Engineer: The surface this nanobody covers is a patch of helix, strand and loop on a DUF2493 domain-containing protein from Xanthocytophaga.

The target sequence is MRLAITGSRSIQECAELQEELERLPITEMIHGGAAGVDQLAAAWAISKGIKVTEIKPDYTTYGAGAPHIRNSEIVKQADKVLACWDGESKGTASTIKKAEANGKLLKVITYKPEKQIEQPPEQLELW

The starting binder is QVQLQESGGGLVQPGGSLRLSCAASGTIYRLNAMGWYRQAPGKERELVASIILEILIIYAESVEGRFTISRDNVKNTLYLQMNSLKPEDTAMYYCRDSFYDSWGQGTQVTVSS

A model of the two together, with the target as the first chain:
């Protein structure tokens, strides 16, 4: 299975992510090269000898739209998408929505909020 | 495993309303994303609405403002309230769970004058 990983840059550890990854028949891991979840998943995949594919935004071609285009490409290349989300990051929410719309969303793991954060809450029902 | 059973479909006139229900049973405590999909004759199945973690909601553009998805975790039931129905909403409607990749058998919605 080609598994795409998306998630919040704020998440630096997530035991549930590792538990889910261990149970999946992964042949390739695809991620966006962001901090946080992407790096956790990439490091895990490398430690297992799993092929890792990184798709970075092409700002030269697409300008400010590059992360959106890159996220659509990630979903397109994957068989399934696994997300690890802090409940707030909009980029991760956008990729989750794309994956679900394409029938590829496997699961959304929330990082249980401990002391995250003095960031003002946004409407979680917003897109 | 999860079993999904849809109900509430039927024949309505344009502008009418229906409420679809999807009862979930089995290993339901890990349900994460649930949604409604539809398939019209000769067309591919498409997402209508999905609710993820009970907080993130997605609607297809063609139904936004007319349809409302909701979930009752006490009854383990997913709902789709469909208002202002149009002939192009005619389809078989399916309930889906993303975690188990489980589908119901479908309930027919027909909108005709």
């Amino acid at each position: 299975m080609r598994l795409a990983i998306t998630g919040s840059r704020s998440i630096q550890e997530c035991a549930e992510l590792q538990e889910e990854l261990e149970r999946l028949p992964i042949t390739e891991m695809i991620h966006g090269g962001a901090a946080g979840v992407d790096q956790l998943a990439a490091a895990w995949a490398i430690s297992k000898g799993i092929k890792v594919t990184e798709i970075k935004p092409d700002y030269t071609t697409y300008g400010a739209g590059a992360p959106h285009i890159r996220n659509s490409e990630i979903v397109k290349q994957a068989d399934k998408v696994l997300a690890c989300w802090d409940g707030e990051s909009k980029g991760t929410a956008s990729t989750i929505k794309k994956a679900e719309a394409n029938g590829k969303l496997l699961k959304v793991i929330t990082y249980k909020p401990e002391k995250q954060i003095e960031q003002p809450p946004e409407q979680l029902e917003l897109w | 495993q999860v079993q999904l059973q849809e109900s509430g479909g039927g024949l309505v006139q344009p502008g009418g309303s229906l409420r679809l229900s999807c009862a979930a049973s089995g290993t339901i405590y890990r349900l994460n994303a649930m949604g409604w999909y539809r398939q019209a004759p000769g067309k591919e199945r498409e997402l209508v609405a999905s609710i993820i973690l009970e907080i993130l909601i997605i609607y297809a553009e063609s139904v936004e403002g007319r349809f409302t998805i909701s979930r009752d975790n006490v009854k383990n039931t997913l709902y789709l309230q469909m208002n202002s129905l149009k002939p192009e909403d005619t389809a078989m409607y399916y309930c889906r769970d993303s975690f188990y990749d489980s589908w119901g058998q479908g309930t027919q919605v027909t909108v005709s004058s």

Analyst: Every structure and effect here comes from computed predictions of the interface, not from measurement. Each step is compared with the incumbent, the best design so far.

Engineer: Binder I52, in CDR2, rests against target I96, E100, L105 and V108, and D101 in CDR3 forms a salt bridge with target K80. Could I52S with D101F tighten the hold?

Analyst: No, the predicted hold is looser, and the variant has no reliable pose. Losing either the hydrophobic packing or the charge pair could be responsible.

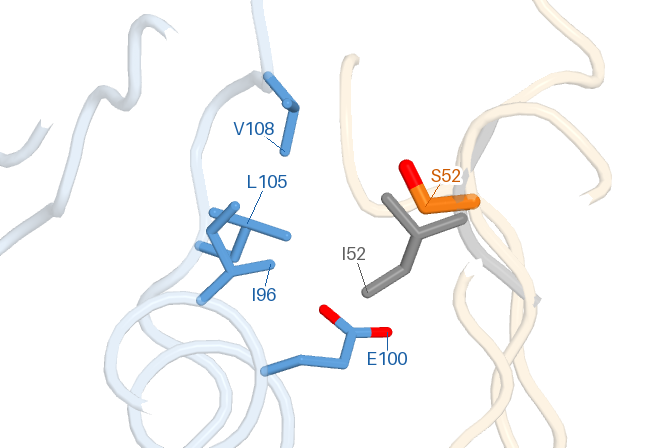
I52S overlaid on the earlier pose, with the old side chain gray, the new one orange, and target I96, E100, L105 and V108 blue. Dashes in these pictures mark polar contacts in a single prediction; some don't hold up in repeat predictions, and the text doesn't count them.

Engineer: S50 in CDR2 hydrogen-bonds to target E100. Would S50R bind better or worse?

Analyst: Worse, by prediction, with its placement uncertain. Arginine complements glutamate in charge but may be too long for this spot.

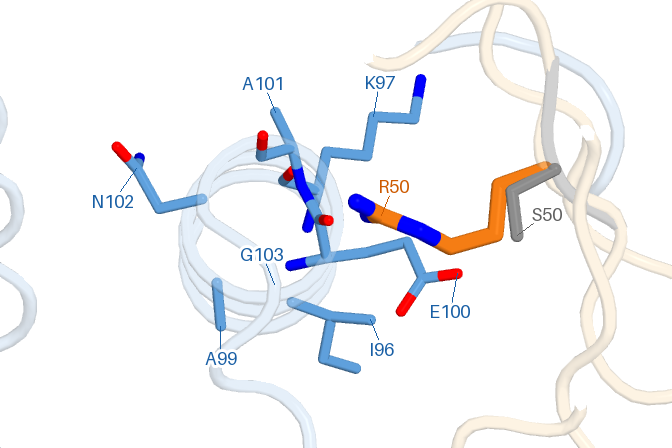
S50R overlaid on the earlier pose, near target K97, E100 and A101.

Engineer: N32 in CDR1 touches target V108 and hydrogen-bonds to its backbone. Characterise the outcome of N32Y.

Analyst: Impaired binding is predicted. No dependable pose emerges, but a bulky ring probably cannot reproduce the small amide's bond.

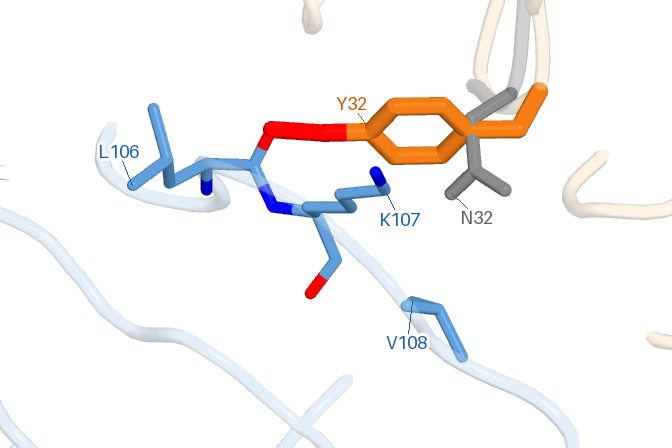
N32Y beside target L106, K107 and V108.

Engineer: Should I prioritize I52V, at the binder position touching target I96, E100, L105 and V108?

Analyst: No, expected binding falls, so the starting design stays. The pose is unresolved, though both serine and valine shorten the side chain, suggesting this patch needs isoleucine's reach.

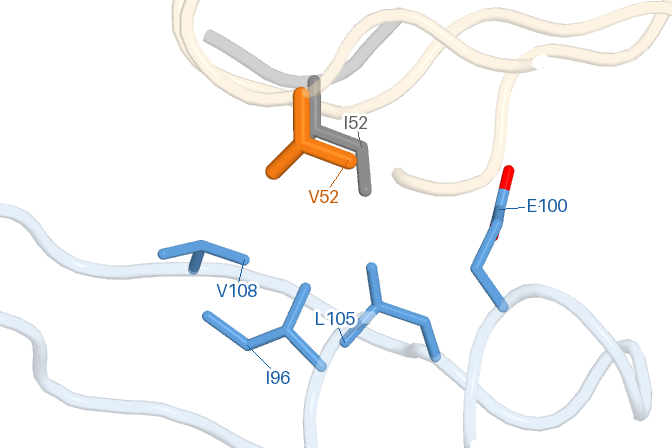
I52V among target I96, E100, L105 and V108.

Engineer: L53 in CDR2 contacts target V108 and T110, while F99 in CDR3 lies against target K107. Could L53T with F99Y give a tighter hold?

Analyst: Yes, a far tighter predicted hold, and this becomes the incumbent. Y99 keeps K107, adds target L106 and hydrogen-bonds to target E20, while T53 retains V108. Binder I55 and R96 gain target G87 and G103 respectively, though V108 loses its bond from N32 and its packing from I52. Tyrosine's hydroxyl plausibly helps, but neither replacement is tested alone.

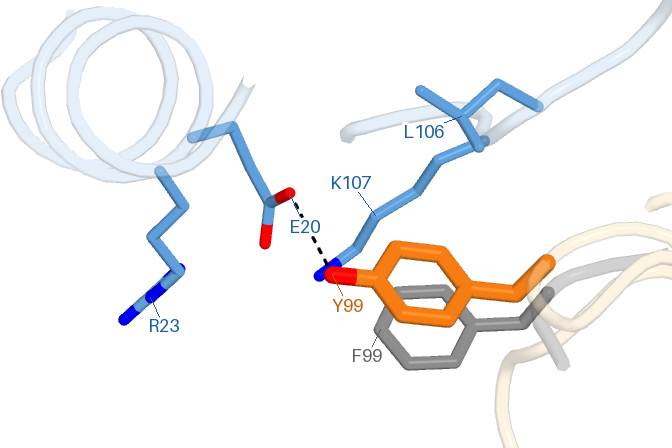
F99Y with target E20, R23, L106 and K107.

Engineer: S98 in CDR3 hydrogen-bonds to target E100, and its neighbour Y99 has those E20, L106 and K107 contacts. Would S98L with Y99Q bind better or worse?

Analyst: Far worse in the prediction, which settles on no pose. Leucine cannot make serine's bond and glutamine lacks the ring, so either may contribute.

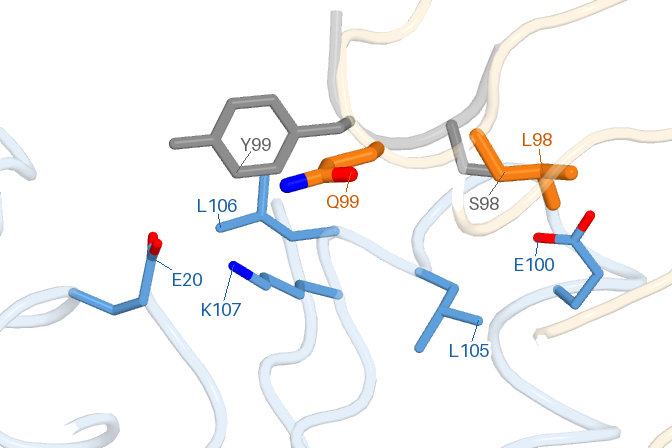
S98L and Y99Q overlaid on the earlier pose, near target E20, E100, L106 and K107.

Engineer: I58 in CDR2 leans on target K97 and E100. Characterise I58T combined with S98R, which replaces the serine bonded to E100.

Analyst: Greatly impaired predicted binding, without a trustworthy pose. Threonine may cover less of those target side chains' carbon stems, or arginine may crowd the interface.

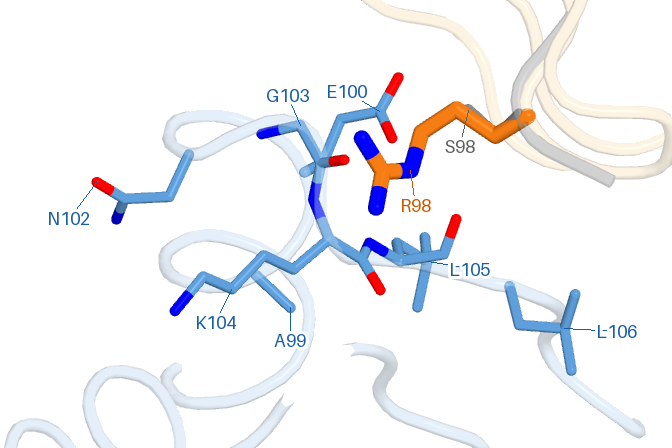
S98R overlaid on the earlier pose, near target E100, G103 and L105.

Engineer: A33 in CDR1 only grazes target E100 and L105. Should I prioritize A33V?

Analyst: Yes, modelled binding rises, and it is carried forward. V33 packs against L105, probably filling space alanine leaves empty. The pose also shifts: binder R30 meets target R23 despite their like charges, and binder N32 meets target K107. Binder Y37 and R96 lose polar links to E100, and L47 leaves target A101.

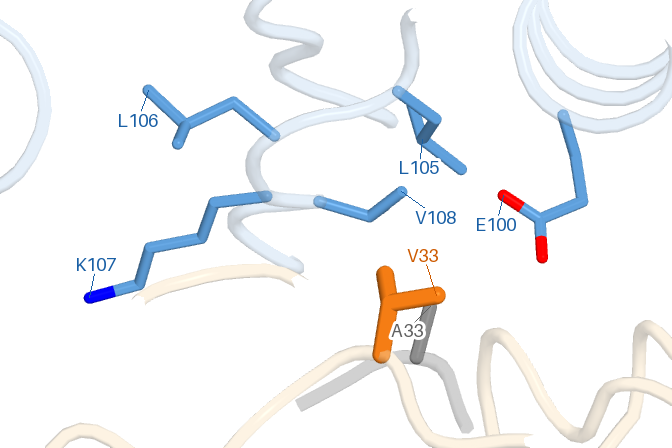
A33V with target E100, L105 and K107.

Engineer: Binder I52 sits on target I96, E100, L105 and V108, and binder I58 on K97 and E100. Could I52N with I58D tighten the hold?

Analyst: No, the computed hold is far looser, with no clear pose. Both replacements give up hydrophobic surface, and aspartate may also repel E100.

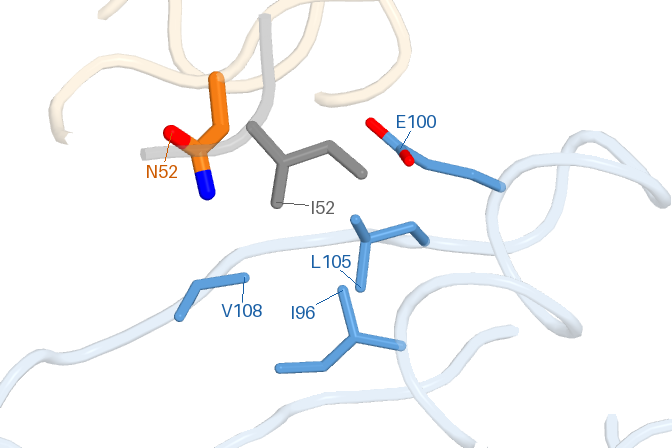
I52N among target I96, E100, L105 and V108.

Engineer: In the incumbent, S98 now just brushes target E100, L105 and L106. Would S98N bind better or worse?

Analyst: Better, by prediction, making it the new incumbent. N98 hydrogen-bonds to E100 and to the backbone of L105. Its longer amide seems to span two partners that serine cannot engage together.

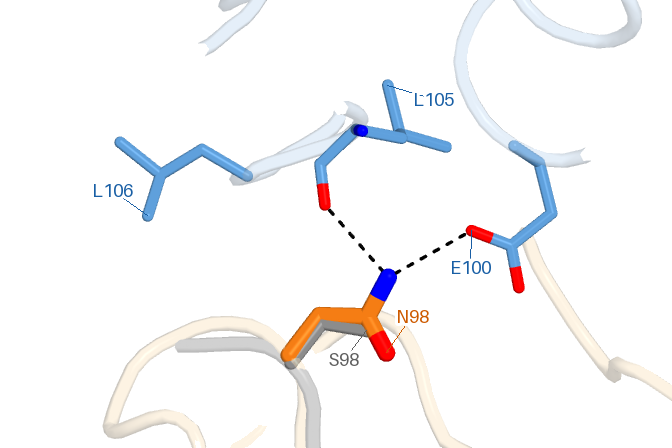
S98N beside target E100, L105 and L106.

Engineer: Binder N32 touches target K107 and again bonds to the V108 backbone. Characterise N32K.

Analyst: Severely impaired binding is predicted. K32 finds no stable contact, and binder R30 leaves target R23, although binder R96 gains a bond to the target's G103 backbone. The lost amide bond and a positive charge near K107 are plausible causes.

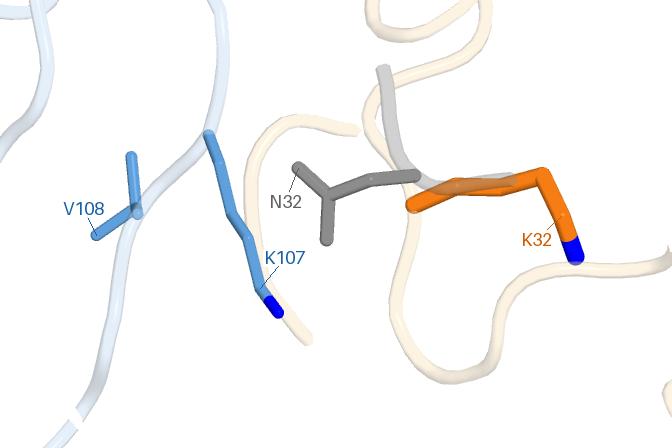
N32K beside target K107 and V108.

Engineer: Binder N98 links target E100 and the L105 backbone. Should I prioritize N98I?

Analyst: No, expected binding falls sharply. The pose is uncertain, but isoleucine's side chain can make neither hydrogen bond, which likely matters.

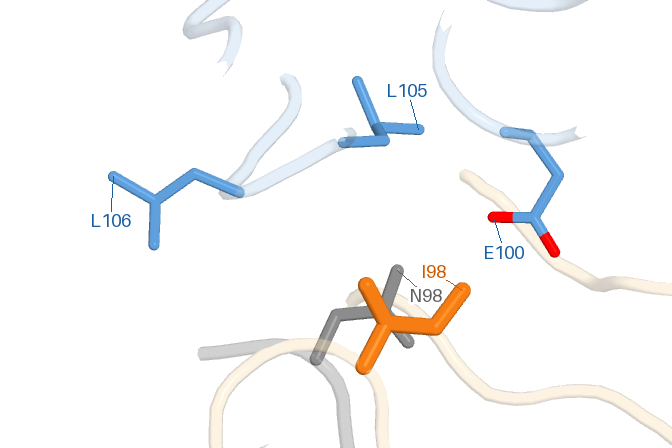
N98I beside target E100, L105 and L106.

Engineer: In CDR1, R30 lies against target R23, and V33 against target L105. Could R30Y with V33W give a tighter hold?

Analyst: No, a much looser one is predicted, with no reliable placement. Tryptophan may overfill valine's space, though its effect cannot be separated from R30Y.

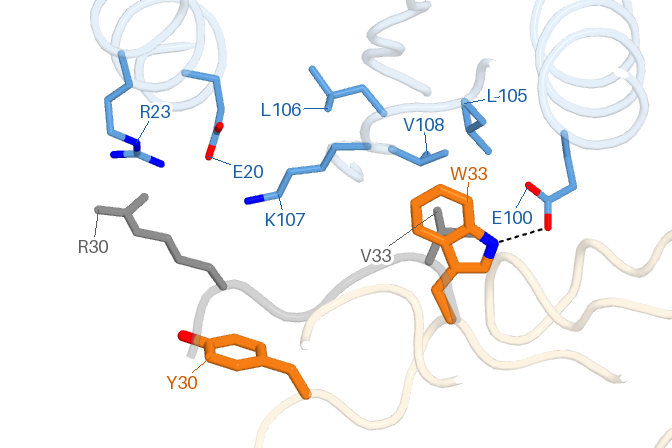
R30Y and V33W with target E20, R23, L105 and K107.

Engineer: Would V33I with N98S, changing the binder's L105 packing residue and its link to E100 and L105, bind better or worse?

Analyst: Far worse, as modelled. I33 touches target L105 and K107, and binder Y37, L47 and R96 gain contacts, but S98 makes neither of asparagine's bonds. Undoing the earlier gain at 98 probably contributes, and isoleucine's share is unknown.

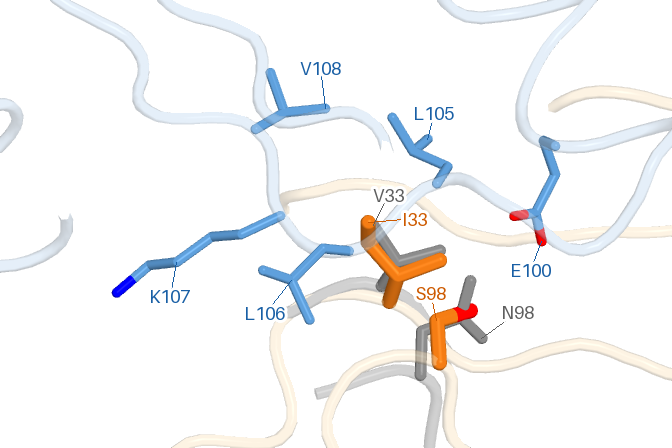
V33I and N98S with target E100, L105, L106 and K107.

Engineer: Binder Y99 hydrogen-bonds to target E20 and nestles against E20, L106 and K107. Characterise Y99R.

Analyst: Impaired predicted binding. Yet R99 keeps those neighbours, forms a salt bridge with E20 and bonds backbone to backbone with L106. Elsewhere, binder V33 gains K107 and R30 loses target R23. These contacts do not readily explain the decline.

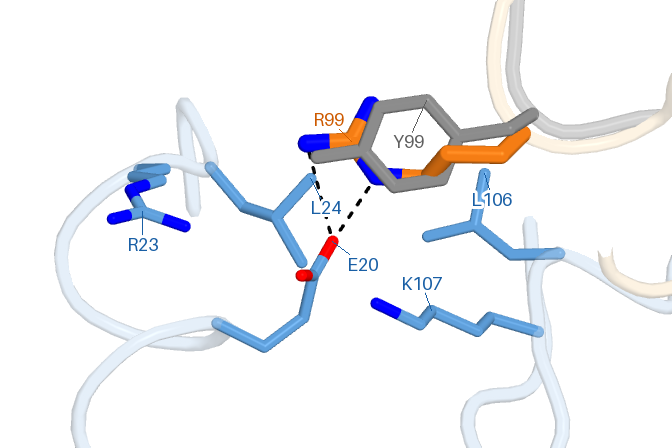
Y99R with target E20, R23, L106 and K107.

Engineer: Should I prioritize N98G, at the binder residue bonded to target E100 and L105?

Analyst: No, computed binding falls. G98 scarcely reaches target L105 and L106, and binder T53 loses a contact with target W85. Framework Y37 gains bonds to E100, apparently too little to replace the amide's.

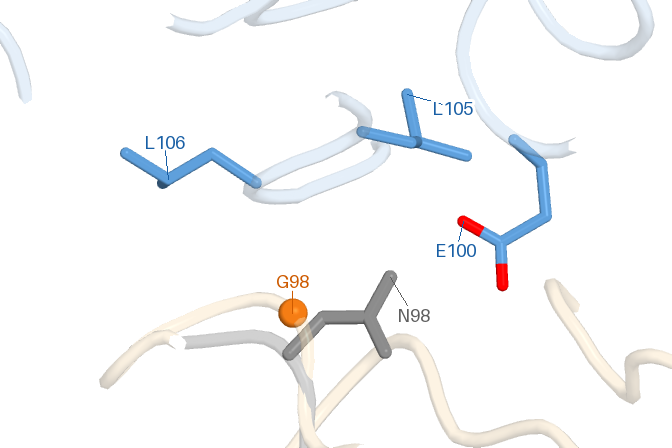
N98G beside target E100, L105 and L106.

Engineer: Binder N32 contacts target K107 and bonds to the V108 backbone. Could N32E tighten the hold?

Analyst: No, the predicted hold is far looser. E32 forms a salt bridge with K107 but lacks the backbone bond, and binder R30 loses its packing on target R23 and sits near the like-charged K107. With tyrosine, lysine and glutamate all faring worse, a small neutral amide seems to suit this position.

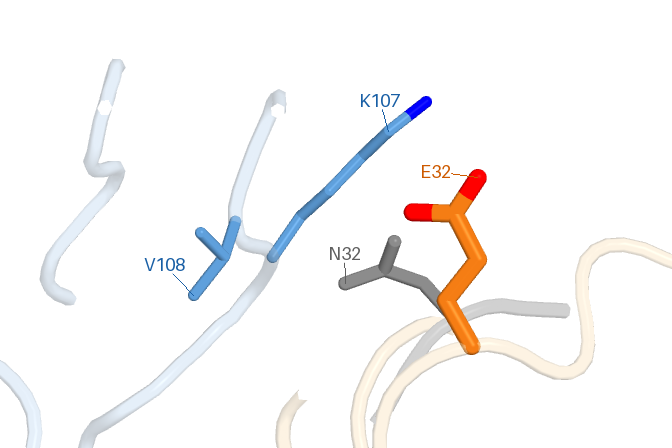
N32E beside target K107 and V108.

Engineer: Which design comes out best overall?

Analyst: The one carrying A33V, L53T, S98N and F99Y. Its interface is confidently modelled, and it is predicted to bind far better than the start.

Its sequence is QVQLQESGGGLVQPGGSLRLSCAASGTIYRLNVMGWYRQAPGKERELVASIITEILIIYAESVEGRFTISRDNVKNTLYLQMNSLKPEDTAMYYCRDNYYDSWGQGTQVTVSS

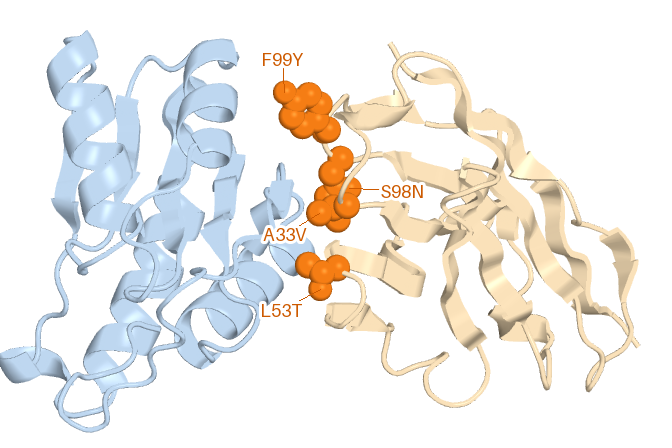
The final complex, with the target pale blue, the binder pale orange, and side chains that differ from the start as orange spheres.

Engineer: What does this target want from a binder?

Analyst: The predictions favor hydrophobic packing surrounded by well-placed hydrogen bonds. Binder I52 covers target I96, L105 and V108, V33 adds modest bulk against L105, and I58 lies along K97 and E100. Binder T53, I55 and L56 meet target W85, though none is tested alone.

For polar contacts, they favor compact side chains on the binder: S50 for target E100, N98 for E100 and the L105 backbone, and N32 for the V108 backbone. At binder position 99, tyrosine offers both a ring for L106 and K107 and a hydroxyl for E20.

They disfavor shrinking 52, arginine at 50 or 99, a ring or charge at 32, and removing the amide at 98. Even a new salt bridge, at 32 or 99, comes with weaker predicted binding than the neutral residue it displaces.